Designing a minibinder against an Aeromonas monooxygenase

The chemical problem at this site is one of exposed edges. Our target, a monooxygenase from Aeromonas, offers beta strands whose backbone amides and carbonyls need hydrogen-bond partners. Beside them lie helices that mix greasy side chains with charged ones. A binder has to satisfy the backbone while fitting its own side chains into this uneven surface.

Here is the target, which may be one domain of the enzyme: MCWSRGSSAMPLAKSITREPGFISKIWTENPHTGEAGGIYLFEDEASALAYAKMHEQRVLAMGASAVQYKLFDVNEPLSRITRGIV

And here is the starting minibinder, 78 residues long: SNHRFILVETIKAEEGDDEITVTVTLAVIVRDGGTTTITEKTYIMRFRKRRRGGDDDDDLLRFLRLLNYYLDNPYLLN

Predicted structure:
């Protein structure tokens, strides 16, 4: 599974650049595992959550069922030492 | 003013005998009142396998076609 069908993904890429608060997306793929993905960066929490919620609704509308939910606390002291948070 | 928020998405397509299973994982960082959490949600969808197509675009292409459809028709998300 890979984005080698870039022409099919092109409308998505263009639309994402117009999302409120969008900064960047790294498009990732691993043809050995059949995985593809993205790492999105937004300027604020509200923009990231709004996109995540809209995209979640879209995935559900496409026929998906929710099957897992995980919540992680961040270890803030360690994450500050390594500059993962401020 | 270096406020940065990350969303991570992983899409995995797995081929079975009669179905292609697509799993989507969305992970987002949420900060609230000095607490930082990561929320990870996983969704699964299945597509009936196409008899011809000849490569990996059956699994990703089906996902992308539906995604493009809703991109063009956002009112269907109500």
């Amino acid at each position: 599974m890979c984005w080698s069908r870039g022409s099919s993904a092109m409308p998505l890429a263009k639309s994402i650049t117009r999302e409120p608060g969008f900064i960047s997306k790294i498009w990732t793929e691993n043809p050995h595992t059949g995985e593809a993905g993205g790492i999105y960066l937004f300027e604020d929490e509200a923009s990231a959550l709004a996109y995540a919620k809209m995209h979640e609704q879209r995935v559900l509308a496409m026929g998906a069922s929710a099957v897992q939910y995980k919540l992680f606390d961040v270890n803030e002291p360690l994450s500050r030492i390594t500059r993962g948070i401020v | 003013s270096n406020h940065r928020f990350i969303l991570v998405e992983t899409i995995k397509a797995e081929e079975g005998d009669d179905e292609i299973t697509v799993t989507v994982t969305l992970a987002v960082i949420v900060r609230d009142g000095g607490t930082t959490t990561i929320t990870e949600k996983t969704y699964i969808m299945r597509f009936r396998k196409r008899r011809r197509g000849g490569d990996d675009d059956d699994d990703l292409l089906r996902f992308l076609r539906l995604l493009n459809y809703y991109l063009d028709n956002p009112y269907l998300l109500n």

All the structures are computed, and every statement about binding is a prediction from a modeled interface, with nothing measured.

In the starting model, the binder's first strand pairs with the target's backbone from G34 to F42, and its third strand pairs with the stretch from S65 to V74. The binder's helix lies against the target's N-terminal region and the helix bearing H55, R58 and M62. We compare each candidate with the baseline, the best design up to that point. Mutated positions are always the binder's.

Candidate 1. We change L to F at position 7, L to I at position 61 and N to Q at position 68, and together they are expected to enhance affinity. On the first strand, F7 keeps leucine's backbone bond to the target's Y40 and its contacts with Y40 and Y51, and trades F42 for A52 and H55. A flat ring plausibly suits these aromatic neighbors. In the helix, L61 only grazes the target's S8, whereas I61 rests against E29. The binder's Q68 gives up asparagine's hydrogen bond to the S8 backbone and lies against the target's W27 and G37. The helix seems to settle differently, though we cannot divide the credit. This becomes the baseline.

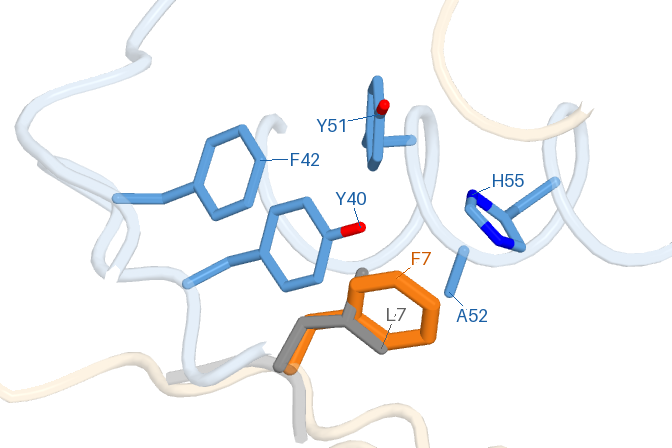
L to F at position 7 among the target's Y40, F42, Y51, A52 and H55, with the old side chain in gray, the new one in orange and target residues in blue. Dashes in these pictures mark polar contacts in a single prediction; the text follows the consensus of the predictions, so the two can differ.

Candidate 2. Next come F to L at position 5, F to M at position 7 and L to E at position 66, a set expected to reduce affinity sharply. No reliable complex emerges, so we reason from the old contacts. The binder's F5 lies along the target's D44 and E45, F7 sits beside Y40 and Y51, and L66 touches W3. Losing two rings and putting a charge beside tryptophan could each be costly. The baseline stays.

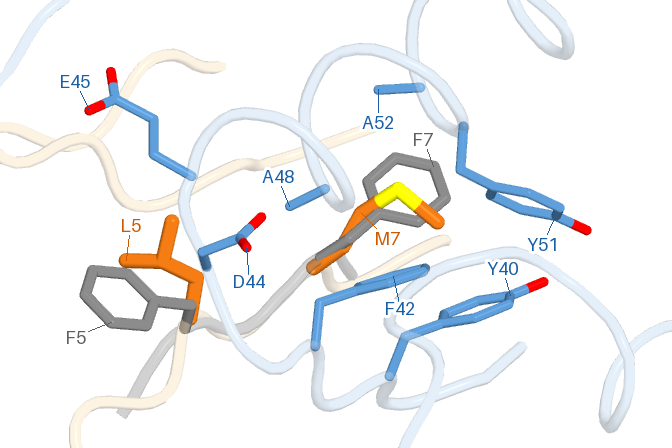
F to M at position 7 and F to L at position 5, with the target's Y40, F42, D44, E45 and Y51.

Candidate 3. With F to L at position 7, L to K at position 60 and Y to W at position 75, we expect a large reduction in affinity. L7 keeps its backbone bond but exchanges the target's H55 for F42. Position 60 has no lasting contact either way, and W75 meets the target's L12 where tyrosine only brushed E19. Meanwhile, the binder's V28 loses the target's A48 and L49, and its L26 loses E56. That loosening of the second strand may matter, but we cannot pin it on one mutation, and we keep none.

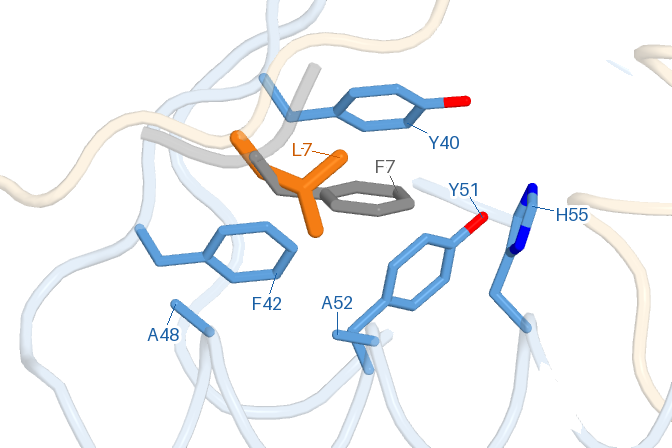
F to L at position 7, with the target's Y40, F42, Y51, A52 and H55.

Candidate 4. Now take F to K at position 5, M to F at position 45 and Y to L at position 70. Affinity is expected to drop steeply, and the binder's placement becomes uncertain. Lysine might seem a natural partner for the target's D44 and E45, but it removes the ring that rests on them. The binder's M45 fits against the target's M62 and A64, where a rigid ring may be awkward, and leucine offers less surface than Y70 to the target's W3 and M62. We set all three aside.

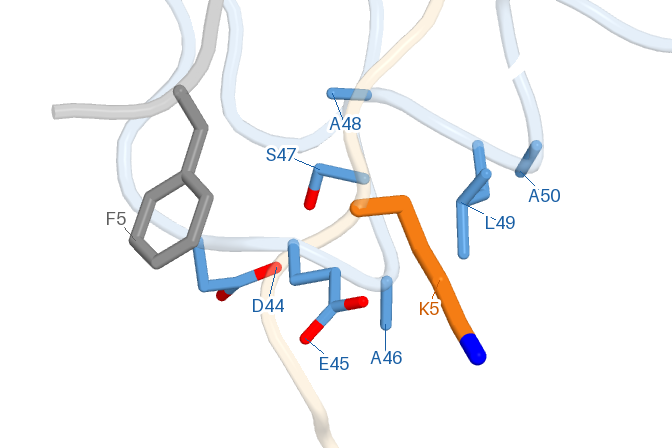
F to K at position 5, laid onto the earlier design's pose, near the target's D44, E45 and A48.

Candidate 5. A single mutation, L to M at position 67, is expected to reduce affinity. Leucine touches the target's M62, while methionine meets H55. New contacts appear with the target's M1 and R5, but the binder's L64 loses the target's E35 and A36, and its L66 loses W3. I infer that branched leucine seats the helix better than an unbranched, flexible chain does. Leucine stays.

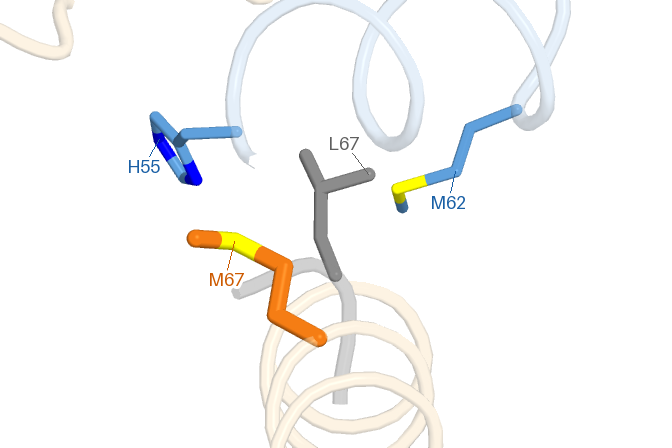
L to M at position 67, with the old binder laid onto the new pose, beside the target's H55 and M62.

Candidate 6. Combining I to P at position 6, E to R at position 9 and Y to L at position 70 is expected to reduce affinity greatly. The model cannot place this binder with confidence. In the baseline, I6 only skims the target's I39 to L41, whereas E9 hydrogen-bonds to the target's Y40 and H55. A long, positive arginine may fit poorly there, and the binder again loses the ring of Y70. The causes remain entangled, and the baseline holds.

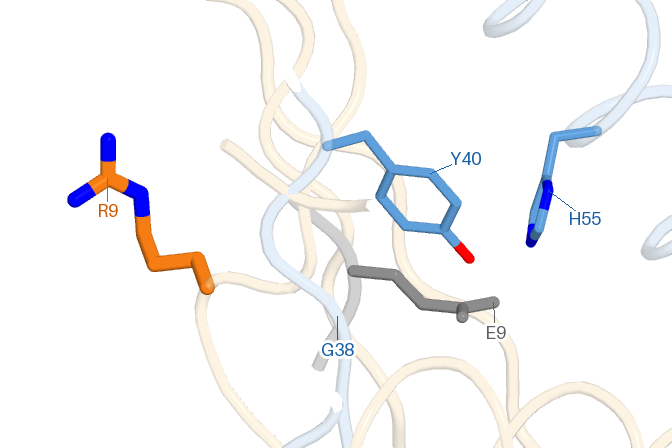
E to R at position 9, laid onto the earlier design's pose, with the target's G38, Y40 and H55.

Candidate 7. Here we have T to K at position 36, L to Y at position 60 and L to W at position 77. Expected affinity falls a long way, with no dependable binding geometry. The binder's T36 pairs with the backbone of the target's V74 and hydrogen-bonds to E76. Lysine complements that charge but lacks threonine's short, strand-favoring shape. The other mutations add bulk, at position 60, which has no regular partner, and at position 77, beside the target's R58. None is retained.

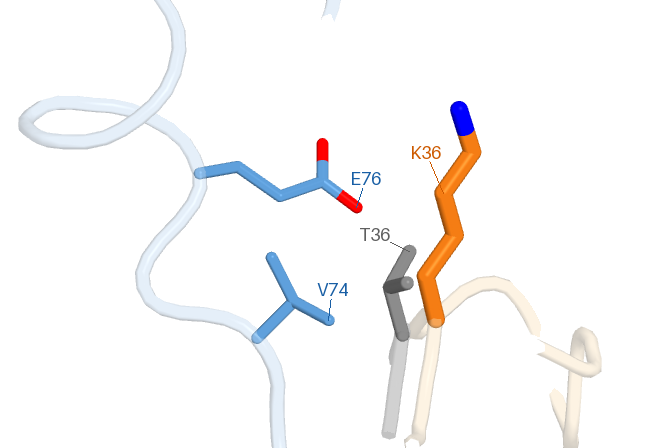
T to K at position 36, with the target's V74 and E76.

Candidate 8. On its own, L to K at position 64 is expected to reduce affinity severely. Leucine covers the target's G34, E35 and A36, the same stretch that pairs with the binder's first strand. With lysine, we get no trustworthy complex. A nearby glutamate is evidently not enough to accommodate a positive charge, probably because this spot needs nonpolar cover. We keep leucine.

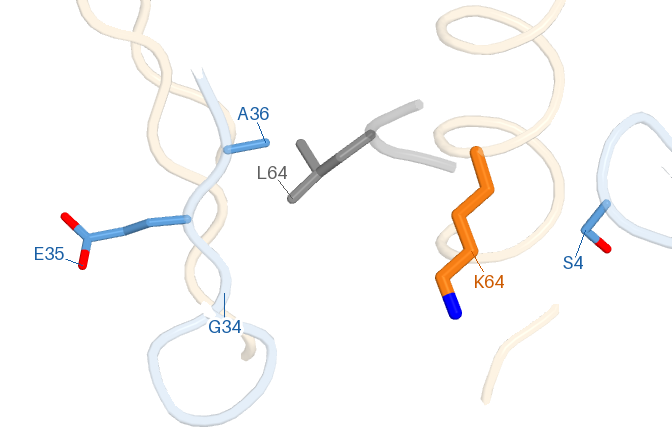
L to K at position 64, laid onto the earlier design's pose, against the target's G34, E35 and A36.

Candidate 9. We try T to R at position 36, Q to M at position 68 and Y to L at position 75, and expect much reduced affinity. There is no credible new arrangement to inspect. Arginine removes the threonine hydroxyl next to the target's E76, and methionine removes the polar amide beside its W27 and G37. The binder's Y75 hardly reaches the target's E19, so its contacts explain little. The baseline is unchanged.

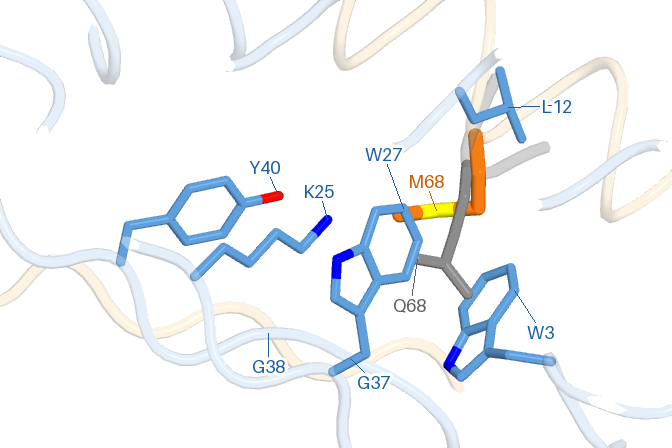
Q to M at position 68, with the target's K25, W27, G37 and Y40.

Candidate 10. For T to E at position 36, L to W at position 67 and P to W at position 74, the expectation is a major reduction in affinity. The docking is again unresolved. Glutamate would face the target's E76, like charge against like. The tryptophans must fit where the binder's smaller L67 meets the target's M62 and its P74 meets E19 and M54. Repulsion and crowding are both plausible, and we drop the set.

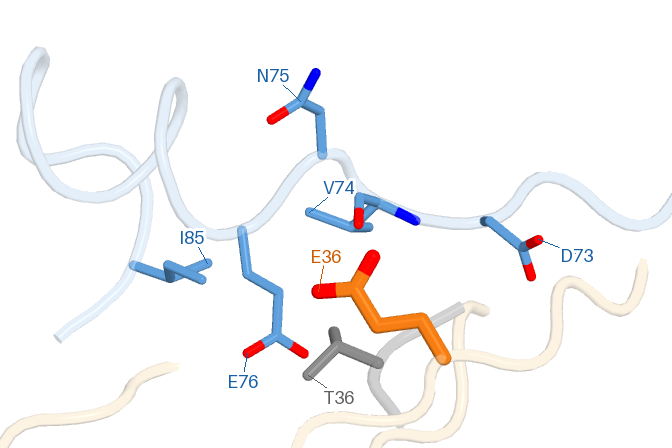
T to E at position 36, laid onto the earlier design's pose, near the target's D73, V74 and E76.

Candidate 11. Changing only I to L at position 11 is expected to enhance affinity. Both residues make the same backbone bond with the target's A36, so the local contacts do not explain the gain. Farther away, the binder's K41 gains contact with the target's E56, Y43 reaches A64, and L71 takes over from Y70 in bonding to R58, while contacts with the target's W3 and M54 are lost. Moving the side chain's branch point may let the binder settle differently. We adopt this as the baseline.

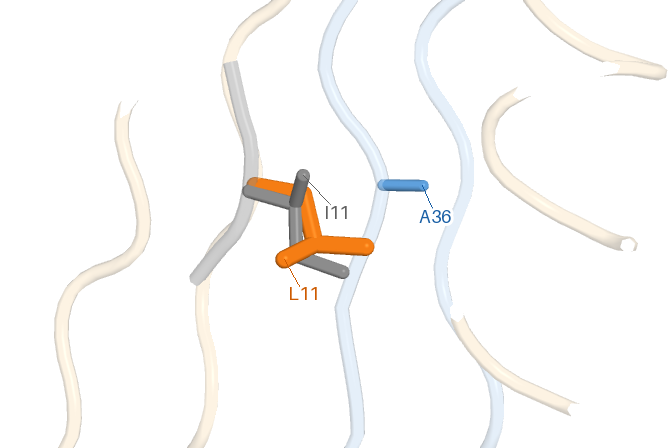
I to L at position 11, beside the target's A36.

Candidate 12. The mutations are F to Y at position 5, E to M at position 9 and L to D at position 77, and jointly they are expected to enhance affinity. Y5 preserves the ring and the backbone bond to the target's F42, and adds E43 to its contacts with D44 and E45. M9 gives up glutamate's hydrogen bonds to the target's Y40 and H55 and lies against both rings, perhaps sparing the cost of burying a charge. The binder's D72 now hydrogen-bonds to that H55. D77 turns a simple contact with the target's R58 into a salt bridge. Each is chemically sensible, none is isolated, and all three enter the baseline.

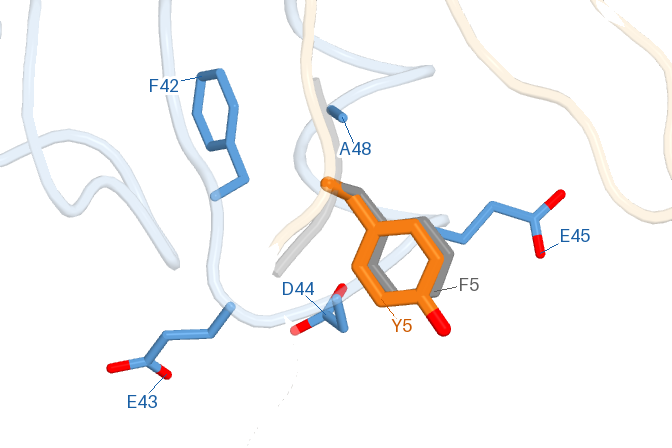
F to Y at position 5, with the target's F42, E43, D44 and E45.

Candidate 13. Consider L to K at position 11, K to R at position 12 and M to F at position 45. These are expected to reduce affinity drastically, and the model finds no convincing fit. Lysine brings a charge to where the binder pairs with the target's A36. Arginine is a milder substitute for K12, which bonds to the target's T33 backbone and touches E35. Phenylalanine may crowd the target's V59 and A64, which methionine can bend to fit. We stay with the baseline.

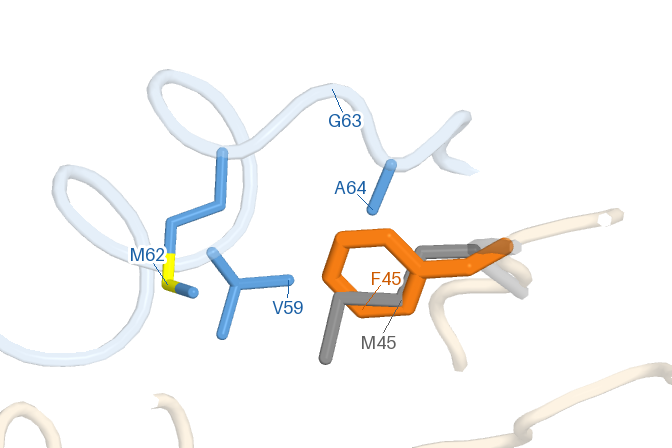
M to F at position 45, among the target's V59, M62 and A64.

Candidate 14. A heavy reduction in affinity is expected from Y to W at position 5, Y to E at position 70 and L to A at position 71. No well-defined complex results. Tryptophan may be too broad for tyrosine's place along the target's E43 to E45. The binder's Y70 and L71 cover the target's R58, V59 and M62, and glutamate and alanine would strip away much of that cover, even if glutamate could reach the arginine. These mutations go no further.

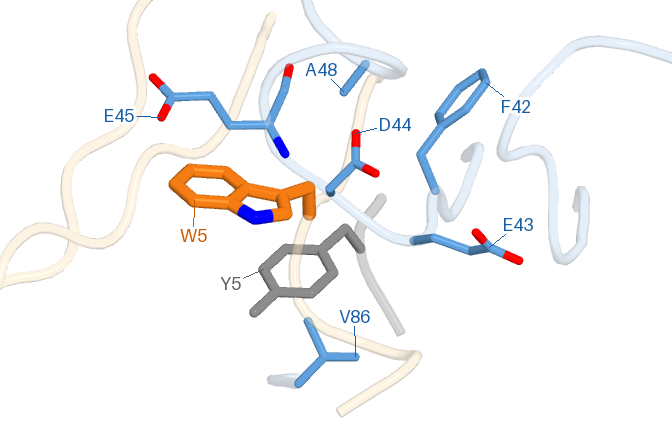
Y to W at position 5, with the target's F42, E43, D44 and E45.

Candidate 15. Taken alone, I to P at position 6 is expected to enhance affinity. Isoleucine rests on the target's L41, while proline makes only glancing contact with Y40, L41 and A48, so the contacts offer no explanation. Proline lacks an amide hydrogen, but the backbone bonds to the target here come from the binder's positions 5 and 7, and it may help fix their geometry. This also suggests that the loss in candidate 6 owes more to its other mutations. Proline joins the baseline.

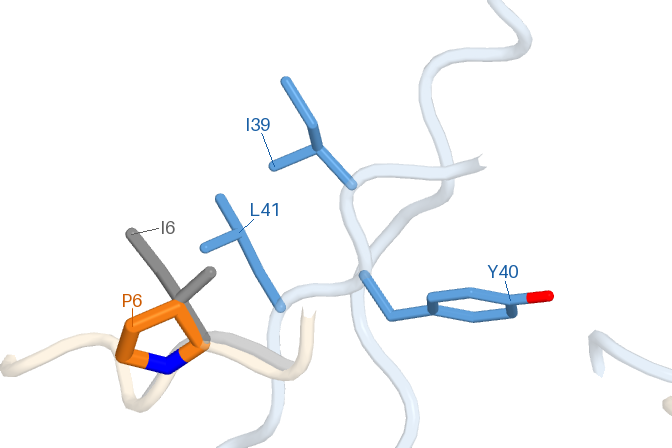
I to P at position 6, next to the target's I39, Y40 and L41.

Candidate 16. We change Y to R at position 5, F to Y at position 7 and F to L at position 47, and expected affinity is greatly reduced. The binder has no settled position on the target. Arginine, like lysine earlier, replaces the ring beside the target's acidic E43 to E45. Tyrosine pushes a hydroxyl into the space among the target's Y40, Y51, A52 and H55, and leucine shrinks the side chain touching its M62. Any of these could contribute, and the baseline stands.

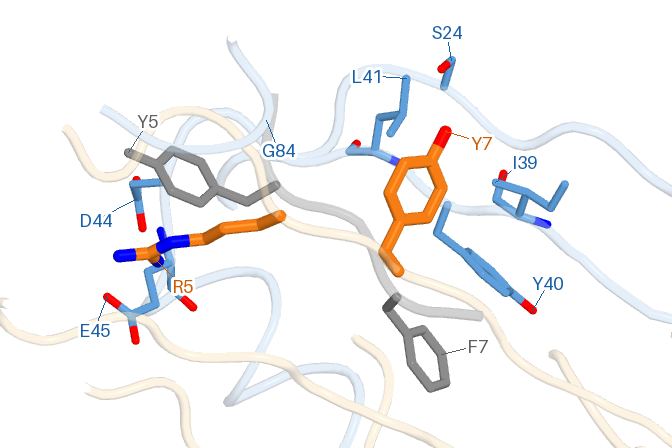
F to Y at position 7 and Y to R at position 5, laid onto the earlier design's pose, with the target's Y40, L41, D44 and E45.

The best design is therefore candidate 15, which includes the mutations of candidates 1, 11 and 12. Its modeled interface is confident, and its expected affinity is far above that of the starting design.

Its sequence is: SNHRYPFVMTLKAEEGDDEITVTVTLAVIVRDGGTTTITEKTYIMRFRKRRRGGDDDDDLIRFLRLLQYYLDNPYLDN

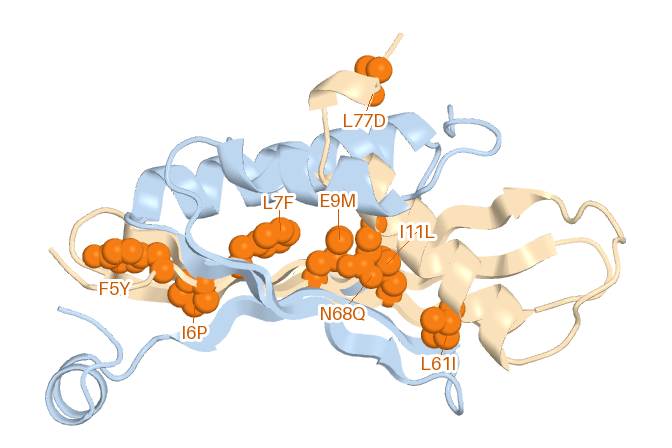
The whole final complex, with the target in pale blue, the binder in pale orange and the side chains that differ from the start as orange spheres.

So what does this target want? The predictions favor a binder that pairs with both strand edges, using positions 5, 7, 9, 11 and 13 on one side and 36, 38, 40, 42 and 44 on the other. Single mutations support proline at 6 and leucine at 11, 64 and 67.

With less certainty, because the mutations come in groups, they favor tyrosine at 5, phenylalanine at 7 and methionine at 9, the latter two lying against the target's Y40 and H55. The favored design also keeps a small hydroxyl side chain at 36 for the target's E76, flexible methionine at 45, and tyrosine and leucine at 70 and 71 over the target's R58. It has isoleucine at 61 and glutamine at 68, and its aspartates at 72 and 77 pair with the target's K25 and R58.

The predictions argue against lysine at 64 and methionine at 67 and, more tentatively, against long charged side chains at 5 and 36 or tryptophan in place of smaller interface residues. Above all, they caution against giving up a well-fitted side chain just because an opposite charge lies nearby.